The target was RCG57838, from Boreoeutheria.

Target sequence, possibly one domain of the protein: MNHMQSLRFEHKLYAQVKQKMEEMQQHNMSWIEVQFLKKAVDVLCQCRATLMYTYVFAFYLKKNNQSIIFENNQADLENATEVLSGYLERDISQDSLQDIKQKVQDKYRYCESRRRVLLQHVHEGYEKDLWEYIED

Starting nanobody, numbered sequentially along the chain: QVQLAESGGGLVQPGGSLRLSCSASGGSLFGFEVGWYRQAPGKQRELVASIYPFGSEFTNYADSVKGRFTISRDNVEKRVYLEMNNLKPEDTAVYYCNAEGYLDDYWGQGTQVTVSS

Modelled complex:
């Protein structure tokens, strides 16, 4: 994904969430109660930025046990991030507001946790000289 | 397209045990939160338990099954299990495997669990 496409995607996502927060407030949710949507967008953007970085990093890796574990963790975060994005696109009904809030919060907490694991693995691999690179 | 299949249901006496299994074809359960839901006749479908691919703190249980049911995941066999112990008549239901998709969830066909003396 080029830089211009990434910027346009973030602007669209922010606008969608702003609209959704306004819709929830029209259904009698307080400003405090809808902040979970803003947090979800923040986490989503952080995870996408991290994934983009890690794809560049992984492109130069030789295959070994560490790179296989890394790429599995990368695929896990990618899928969790995509599901989180889908929650932000779903229509909200009055009867499911607390359910969607719980699902969104559970998902972004998972995404945050896995993002930290992925970045920690990059760091540990550098410290312990575990990465092998494609020779140029 | 992911297609889910449940197995392990059946008839059991109160106090007995069953182990349900969920697997996927046409795709993988990797990266998905997988849940077990149940529906008794005349009742709404309810969440029983759910599990994420990693981290034991990312499991959920309905209050009615805590301490009796255990959800687990086997990434080698690509399966999710529900171990049901100390079964009670009120656990009688069709049990469904669920995986959360992008816009819609994936559901299995269900497996019948009947707890009766």
């Amino acid at each position: 994904m080029n830089h211009m496409q990434s910027l346009r995607f973030e602007h669209k996502l922010y606008a969608q969430v702003k609209q959704k927060m306004e819709e929830m407030q029209q259904h009698n949710m307080s400003w405090i109660e809808v902040q979970f949507l803003k947090k979800a967008v923040d986490v989503l953007c952080q995870c996408r930025a991290t994934l983009m970085y890690t794809y560049v990093f992984a492109f130069y890796l030789k295959k070994n046990n560490q790179s296989i574990i890394f790429e599995n963790n990368q695929a896990d975060l990618e899928n969790a991030t995509e599901v989180l994005s889908g929650y932000l696109e779903r229509d909200i009904s009055q009867d499911s507001l607390q359910d969607i809030k719980q699902k969104v919060q559970d998902k972004y907490r998972y995404c945050e946790s896995r993002r930290r694991v992925l970045l920690q693995h990059v760091h540990e691999g550098y410290e312990k000289d575990l990465w092998e690179y494609i020779e140029d | 397209q992911v297609q889910l299949a449940e197995s392990g249901g059946g008839l059991v006496q109160p106090g007995g045990s069953l182990r349900l299994s969920c697997s996927a074809s046409g795709g993988s359960l990797f990266g998905f939160e997988v849940g077990w839901y149940r529906q008794a006749p005349g009742k709404q479908r309810e969440l029983v338990a759910s599990i994420y691919p990693f981290g034991s703190e990312f499991t959920n249980y309905a209050d009615s099954v805590k301490g009796r049911f255990t959800i687990s995941r086997d990434n080698v066999e690509k399966r999710v299990y529900l171990e049901m112990n100390n079964l009670k008549p009120e656990d009688t239901a069709v049990y469904y495997c669920n995986a959360e998709g992008y816009l819609d969830d994936y559901w299995g066909q269900g497996t019948q669990v009947t707890v009766s003396s």

All the structures and binding effects that follow were computed, not measured.

## Mutant 1

Phe58Tyr/Gly101Tyr/Leu103Arg underperformed its parent, the starting nanobody, in silico. In that parent, Phe58 of the CDR2 loop lay against the target's Tyr110 and Ser113. Over in CDR3, Gly101 only grazed target Val83 and Arg90, and Leu103 had no lasting partner. The mutant added a hydroxyl, a ring and a positive charge, but it could not be placed reliably, so its contacts offered no explanation.

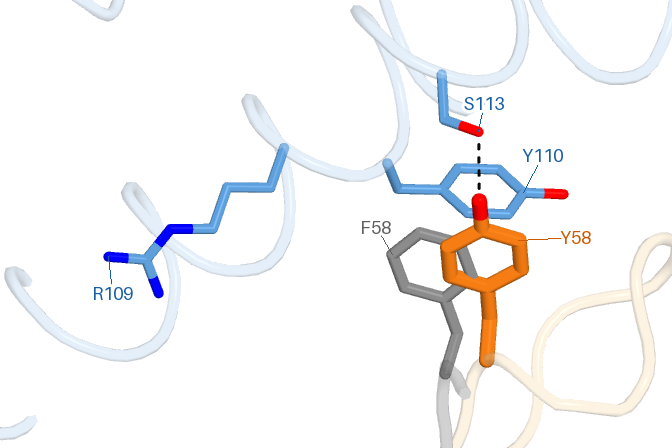
Phe58Tyr is shown with the old side chain in gray, the new one in orange, and target Arg109, Tyr110 and Ser113 in blue. Only one of the repeated predictions is pictured each time, with dashes for its possible hydrogen bonds; only those that persist from model to model count as bonds in the text.

## Mutant 2

Phe30Leu/Tyr52Lys/Phe54Gly was predicted to bind worse than the parent. Consider what those rings had been doing. Phe30 in CDR1 touched target Asn72 and Ala75. In CDR2, Tyr52 hydrogen-bonded to target Lys107 and leaned on Tyr110, while the binder's Phe54 met target Asp76 and Arg114. The mutant's placement was uncertain, but losing aromatic surface and bringing lysine near lysine were both plausible costs.

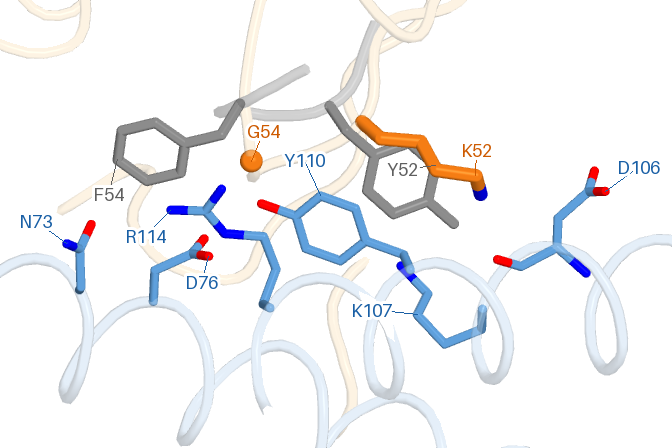
Phe54Gly and Tyr52Lys are laid onto the parent's pose, near target Asp76, Lys107, Tyr110 and Arg114.

## Mutant 3

With Phe32Leu/Phe54Leu/Leu103Val, the nanobody underperformed in silico. Each substitution kept a hydrophobic side chain but made it smaller. Only Phe54 had been well engaged, against target Asp76 and Arg114, while Phe32 in CDR1 merely brushed target Asn79. That made position 54 a reasonable suspect, though no dependable binding arrangement emerged to support the idea.

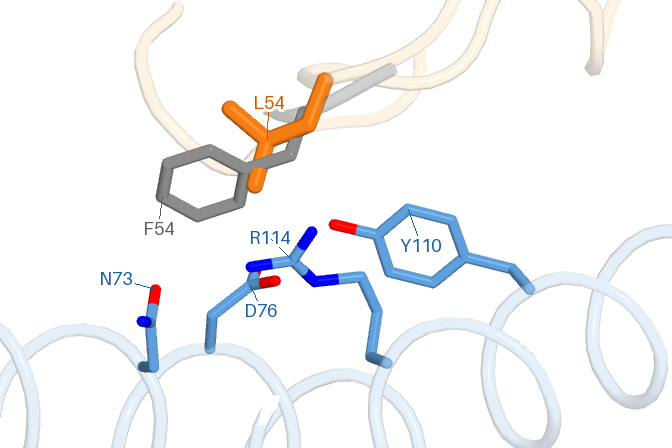
Phe54Leu appears with target Asn73, Asp76, Tyr110 and Arg114.

## Mutant 4

For Gly31Glu/Pro53Tyr/Phe54Asn, predicted binding was worse, and the starting nanobody remained the parent. Its Gly31, in CDR1, had made a backbone hydrogen bond to target Asn79, and its Pro53 and Phe54 had both rested on target Asp76. Glycine permits unusual backbone angles and proline restricts them, so replacing both may have reshaped the loops. The modelled complex was too uncertain to tell.

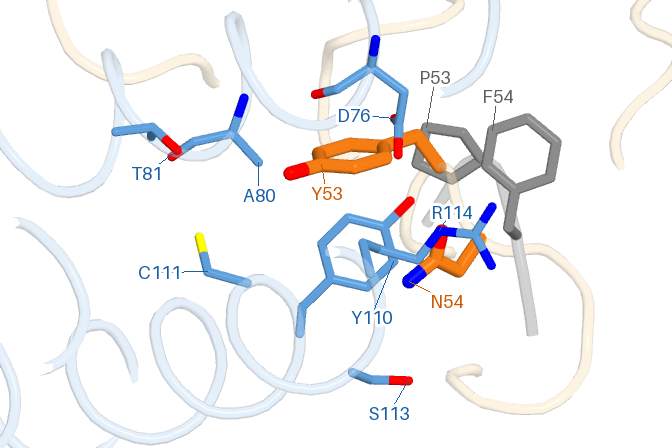
Phe54Asn and Pro53Tyr are overlaid on the parent's pose beside target Asp76, Tyr110 and Arg114.

## Mutant 5

Gly101Tyr/Tyr102Gly/Leu103Arg outperformed the starting nanobody in silico and became the parent. In effect, the CDR3 tyrosine moved back one place. The old Tyr102 had lain over target Glu82 and Gly86 and hydrogen-bonded to Glu89. Now the binder's Tyr101 rested against target Asn79, its Gly102 backbone hydrogen-bonded to that same residue, and its Arg103 formed a salt bridge with target Glu82.

The nanobody also shifted, bringing Pro53 onto target Tyr110 and giving up the hydrogen bonds from Gly31 to target Asn79 and from Glu100 to target Tyr87. Recall that mutant 1 also carried Tyr101 and Arg103. Glycine at 102 may have made room for them here, although that earlier mutant differed at position 58 too.

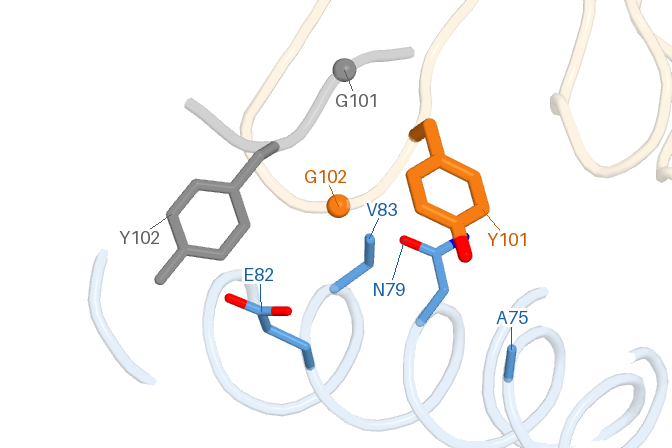
Tyr102Gly and Gly101Tyr are shown near target Asn79, Glu82 and Val83, with the old binder laid onto the new pose.

## Mutant 6

Tyr52Glu/Phe54Tyr/Gly102Leu was predicted to bind far worse than the new parent. It swapped the ring lying against target Lys107 and Tyr110 for an acid, added a hydroxyl to the ring by target Asp76 and Arg114, and put bulk where the CDR3 backbone met target Asn79. Lost packing or crowding could have been responsible, but there was no trustworthy complex to inspect.

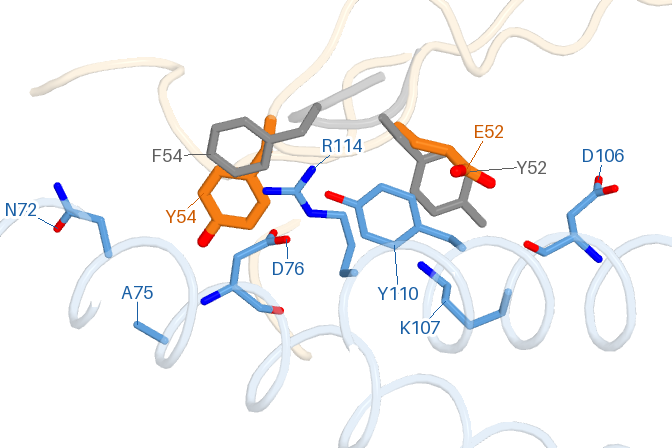
Phe54Tyr and Tyr52Glu are superimposed on the parent's pose with target Asp76, Asp106, Lys107, Tyr110 and Arg114.

## Mutant 7

On its own, Phe58Tyr underperformed by a wide margin in silico. The parent's phenylalanine had sat against target Tyr110 and Ser113, and the only addition was a hydroxyl. Such a group can be costly if it is buried without a partner, and perhaps this parent could not offer it one. With the mutant's position unresolved, that remained a guess.

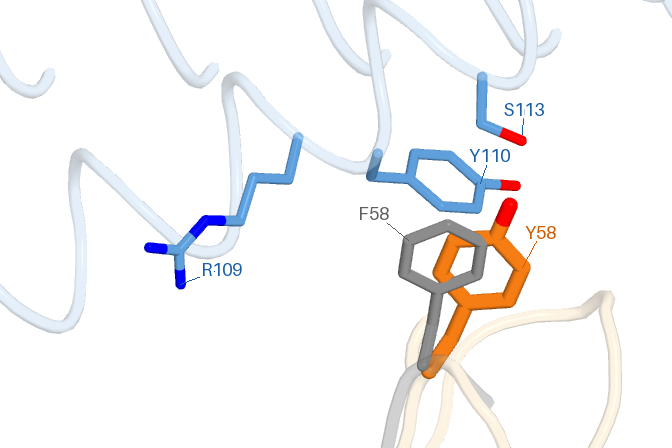
Phe58Tyr is laid onto the parent's pose next to target Arg109, Tyr110 and Ser113.

## Mutant 8

Glu33Gln/Tyr101Arg/Arg103Gln gave much worse predicted binding. The parent had salt bridges from Glu33 in CDR1 to target Lys107 and from Arg103 to target Glu82, and neutral glutamine could preserve neither. The ring resting on target Asn79 went as well. No clear binding mode emerged, and the effects of these losses could not be separated.

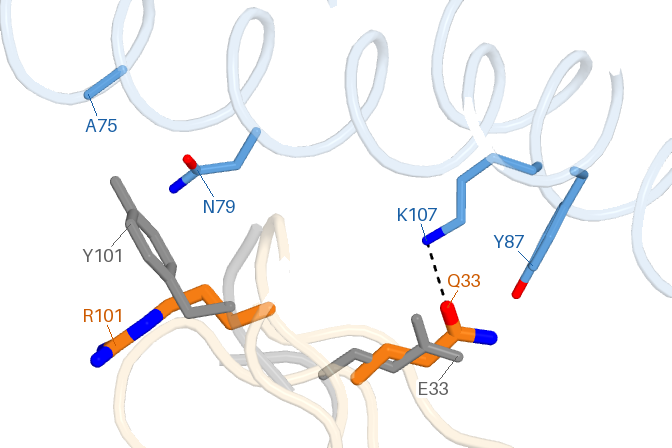
Tyr101Arg and Glu33Gln are drawn with target Ala75, Asn79, Tyr87 and Lys107.

## Mutant 9

The single substitution Phe30Ser underperformed in silico, leaving mutant 5 as the parent. The CDR1 phenylalanine had touched target Asn72, whereas the small, polar serine found no consistent partner. The simplest reading was that the ring supplied some useful packing in this background.

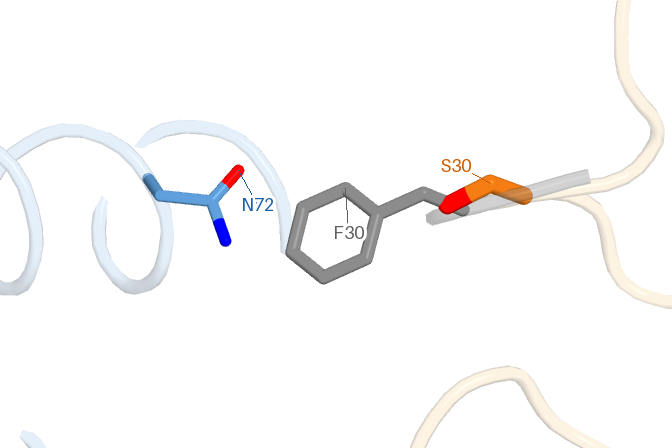
Phe30Ser is shown beside target Asn72.

## Mutant 10

Phe30Ser/Glu33Ile/Phe58Tyr was predicted to bind better, and all three substitutions were carried forward. Ser30 again made no lasting contact. Position 33 traded its salt bridge with target Lys107 for hydrophobic contact with target Val83. Tyr58 kept the old packing against target Tyr110 and Ser113, reached Arg114, and hydrogen-bonded to Ser113. As the nanobody shifted, its framework Tyr37 met target Lys103, and the hydrogen bonds from Gly31 to target Asn79 and from Glu100 to target Tyr87 returned.

Notice that Phe30Ser and Phe58Tyr had each underperformed alone. Ile33 may have encouraged a pose that suited the new hydroxyl, but it was never tested by itself, so the credit belonged to the combination.

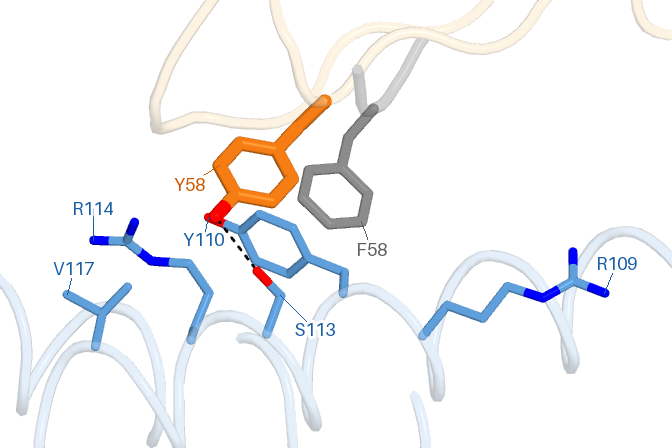
Phe58Tyr appears among target Tyr110, Ser113, Arg114 and Val117.

## Mutant 11

Ile33Glu/Tyr58Phe/Gly102Tyr, which restored three starting residues, greatly underperformed the parent in silico. Glu33 left target Val83 and regained its salt bridge to Lys107, while the binder's Glu100 lost its own bridge to that lysine, as though the acids competed. Phe58 lacked the hydrogen bond to target Ser113 and the contact with Arg114, and the binder's Tyr37 and Pro53 lost their packing. Tyr102 added contact with target Asn79 and Glu82, and framework Asn60 hydrogen-bonded to target Asp106, but these gains apparently fell short.

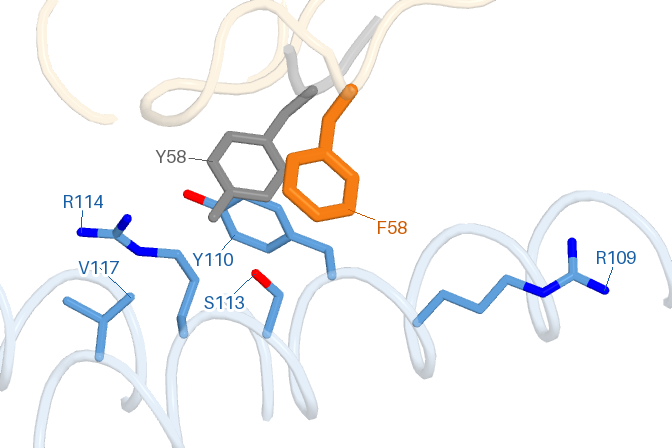
Tyr58Phe is drawn with target Tyr110, Ser113 and Arg114.

## Mutant 12

With Gly102Val alone, predicted binding was far worse. Yet the backbone hydrogen bond to target Asn79 survived, and valine even added contact with target Glu82, so the contacts did not explain the result. Valine branches right next to the backbone, and one possibility was that this strained CDR3.

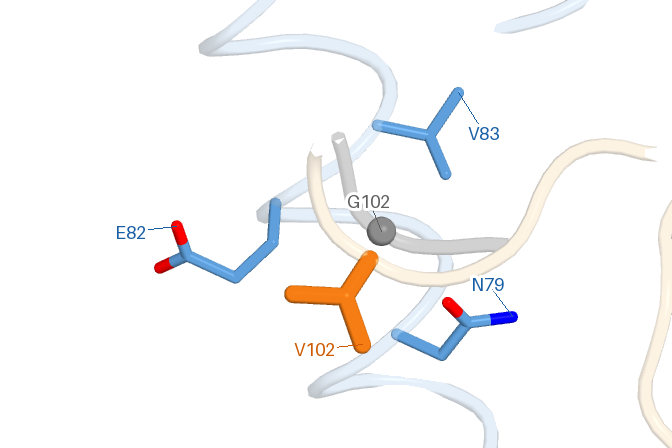
Gly102Val is shown with target Asn79, Glu82 and Val83.

## Mutant 13

Tyr101Thr/Gly102Tyr/Arg103Leu underperformed the parent in silico. Despite lying near the target's positive Arg48, the parent's Arg103 had formed salt bridges with target Glu82 and Glu89 and hydrogen bonds with Ser85 and the Glu82 backbone. Leucine kept none of this. Thr101 only skimmed target Val83, and Tyr102 settled over target Glu82 and Gly86.

The nanobody moved, bringing framework Gln44 and Arg45 to target Gln98 and Asp99, but losing contacts from its own Gly31, Pro53 and Phe54. The missing arginine network probably mattered, though it was not isolated.

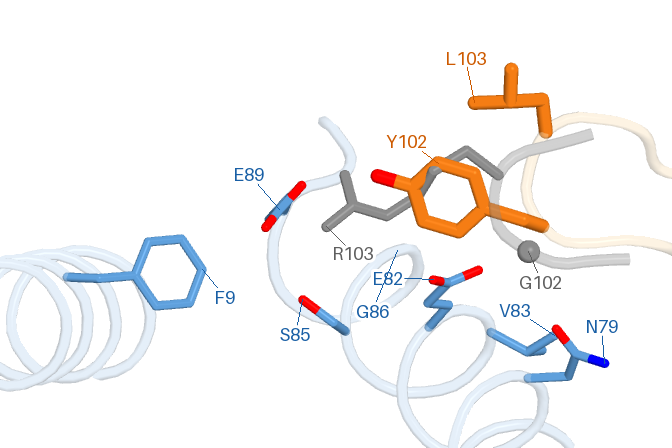
Arg103Leu and Gly102Tyr appear near target Glu82, Ser85, Gly86 and Glu89.

## Mutant 14

Phe54Ala outperformed mutant 10 in silico and replaced it as the parent. The phenylalanine had lain against target Asp76 and Arg114. Alanine gave up Asp76, kept Arg114, and engaged target Tyr110 through packing and a backbone hydrogen bond. A methyl group may have let CDR2 sit more snugly against the helix, although Phe54 had made that same bond in an earlier parent. Glycine, leucine, asparagine and tyrosine had all appeared here in underperforming mutants, but always alongside other substitutions and in different backgrounds.

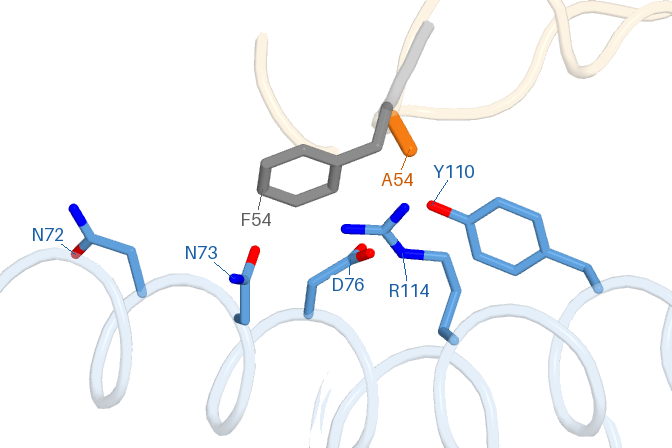
Phe54Ala is shown with target Asp76, Tyr110 and Arg114.

## Mutant 15

Tyr52Phe/Glu100Ala/Tyr101His was predicted to bind much worse. Tyr52, which had spanned target Asp106, Lys107 and Tyr110, lost its hydroxyl. Glu100 in CDR3 lost the carboxylate that linked it to target Tyr87 and Lys107, and the ring against target Asn79 became smaller. Removing the carboxylate looked the most drastic change, but without a reliable model of the complex the cause stayed open.

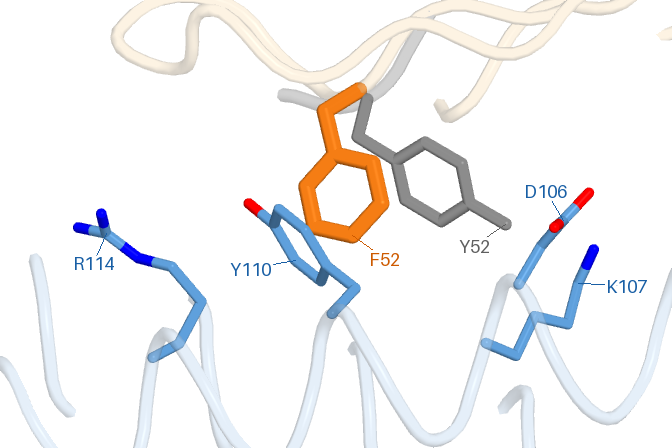
Tyr52Phe is overlaid on the parent's pose by target Asp106, Lys107, Tyr110 and Arg114.

## Mutant 16

Gly102Ser performed about level with the parent in silico, and glycine was retained. Both residues made the backbone hydrogen bond to target Asn79, and serine added nothing further. Set beside the valine result, this suggested that the position tolerated a small, unbranched side chain.

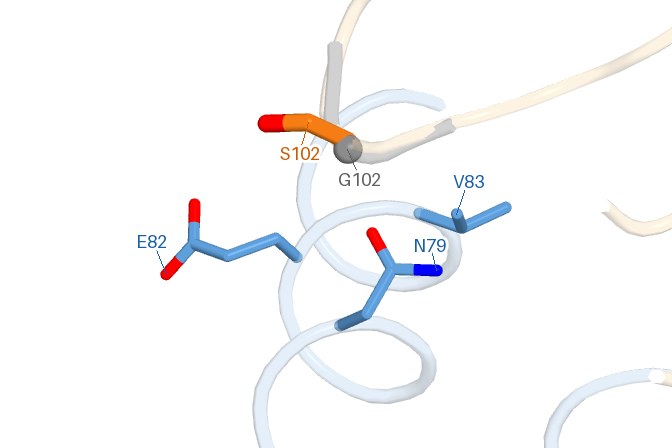
Gly102Ser is drawn beside target Asn79, Glu82 and Val83.

## Mutant 17

Ile33Val/Pro53Phe/Gly102Asn fell far below the parent in predicted binding. It shortened the side chain touching target Val83, replaced the compact proline against target Tyr110 with a large aromatic group, and enlarged the residue bonded to target Asn79. Any of these might have disturbed a close fit, and the calculation gave no firm placement to distinguish them.

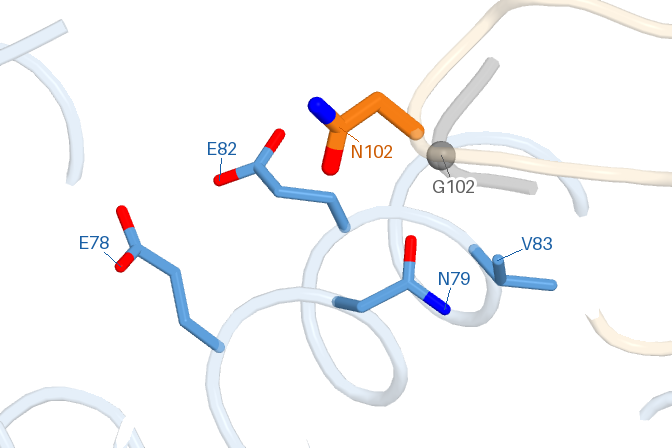
Gly102Asn appears with target Glu78, Asn79, Glu82 and Val83.

## Mutant 18

Glu100His underperformed heavily in silico. The glutamate had rested against target Tyr87, hydrogen-bonded to it, and formed a salt bridge with target Lys107. Histidine can make hydrogen bonds but offers lysine no negative charge. Although the new contacts could not be established, this single substitution suggested that the glutamate's charge, shape or both were important.

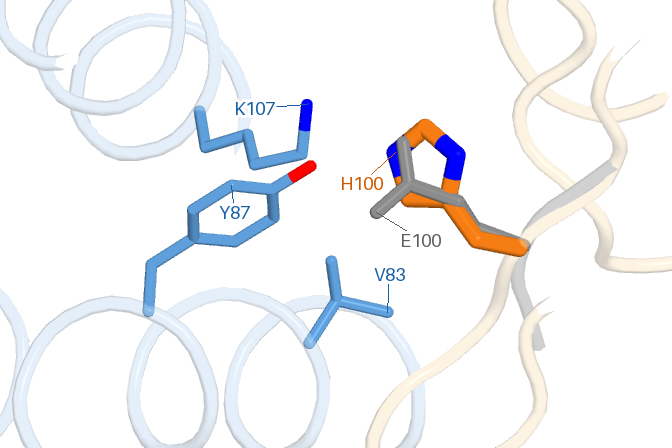
Glu100His is laid onto the parent's pose near target Val83, Tyr87 and Lys107.

## The design and its lessons

The best design overall was mutant 14, predicted to bind far better than the starting nanobody. It carried Phe30Ser/Glu33Ile/Phe54Ala/Phe58Tyr/Gly101Tyr/Tyr102Gly/Leu103Arg.

Its sequence was: QVQLAESGGGLVQPGGSLRLSCSASGGSLSGFIVGWYRQAPGKQRELVASIYPAGSEYTNYADSVKGRFTISRDNVEKRVYLEMNNLKPEDTAVYYCNAEYGRDDYWGQGTQVTVSS

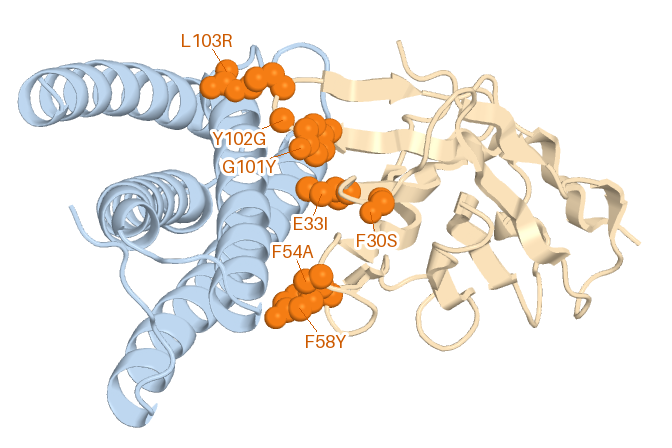
The whole final complex is shown with the target in pale blue, the binder in pale orange, and the side chains that differ from the start as orange spheres.

So what did this target want from a binder? Along its helical stretch from Asn79 to Glu89, the predictions favored matched charges and a close backbone approach. That meant arginine at binder position 103 for target Glu82 and Glu89, and glutamate at 100 for target Tyr87 and nearby Lys107. Around target Asn79, they favored the binder's Tyr101, with backbone hydrogen bonds from Gly31 and from glycine or serine at 102. Hydrophobic isoleucine at 33 suited target Val83.

Along the target's stretch from Lys103 to Arg114, the predictions favored surrounding Tyr110 with CDR2: tyrosine at 52, compact proline and alanine at 53 and 54, and a hydrogen-bonding tyrosine at 58. The binder's framework Tyr37 and Asn60 added support.

They argued against replacing the binder's Glu100 with histidine, putting valine at 102, and combinations that stripped away Arg103 or the ring at 52. They also argued against judging a substitution outside its context, since Tyr58 was favored only in the company of Ser30 and Ile33.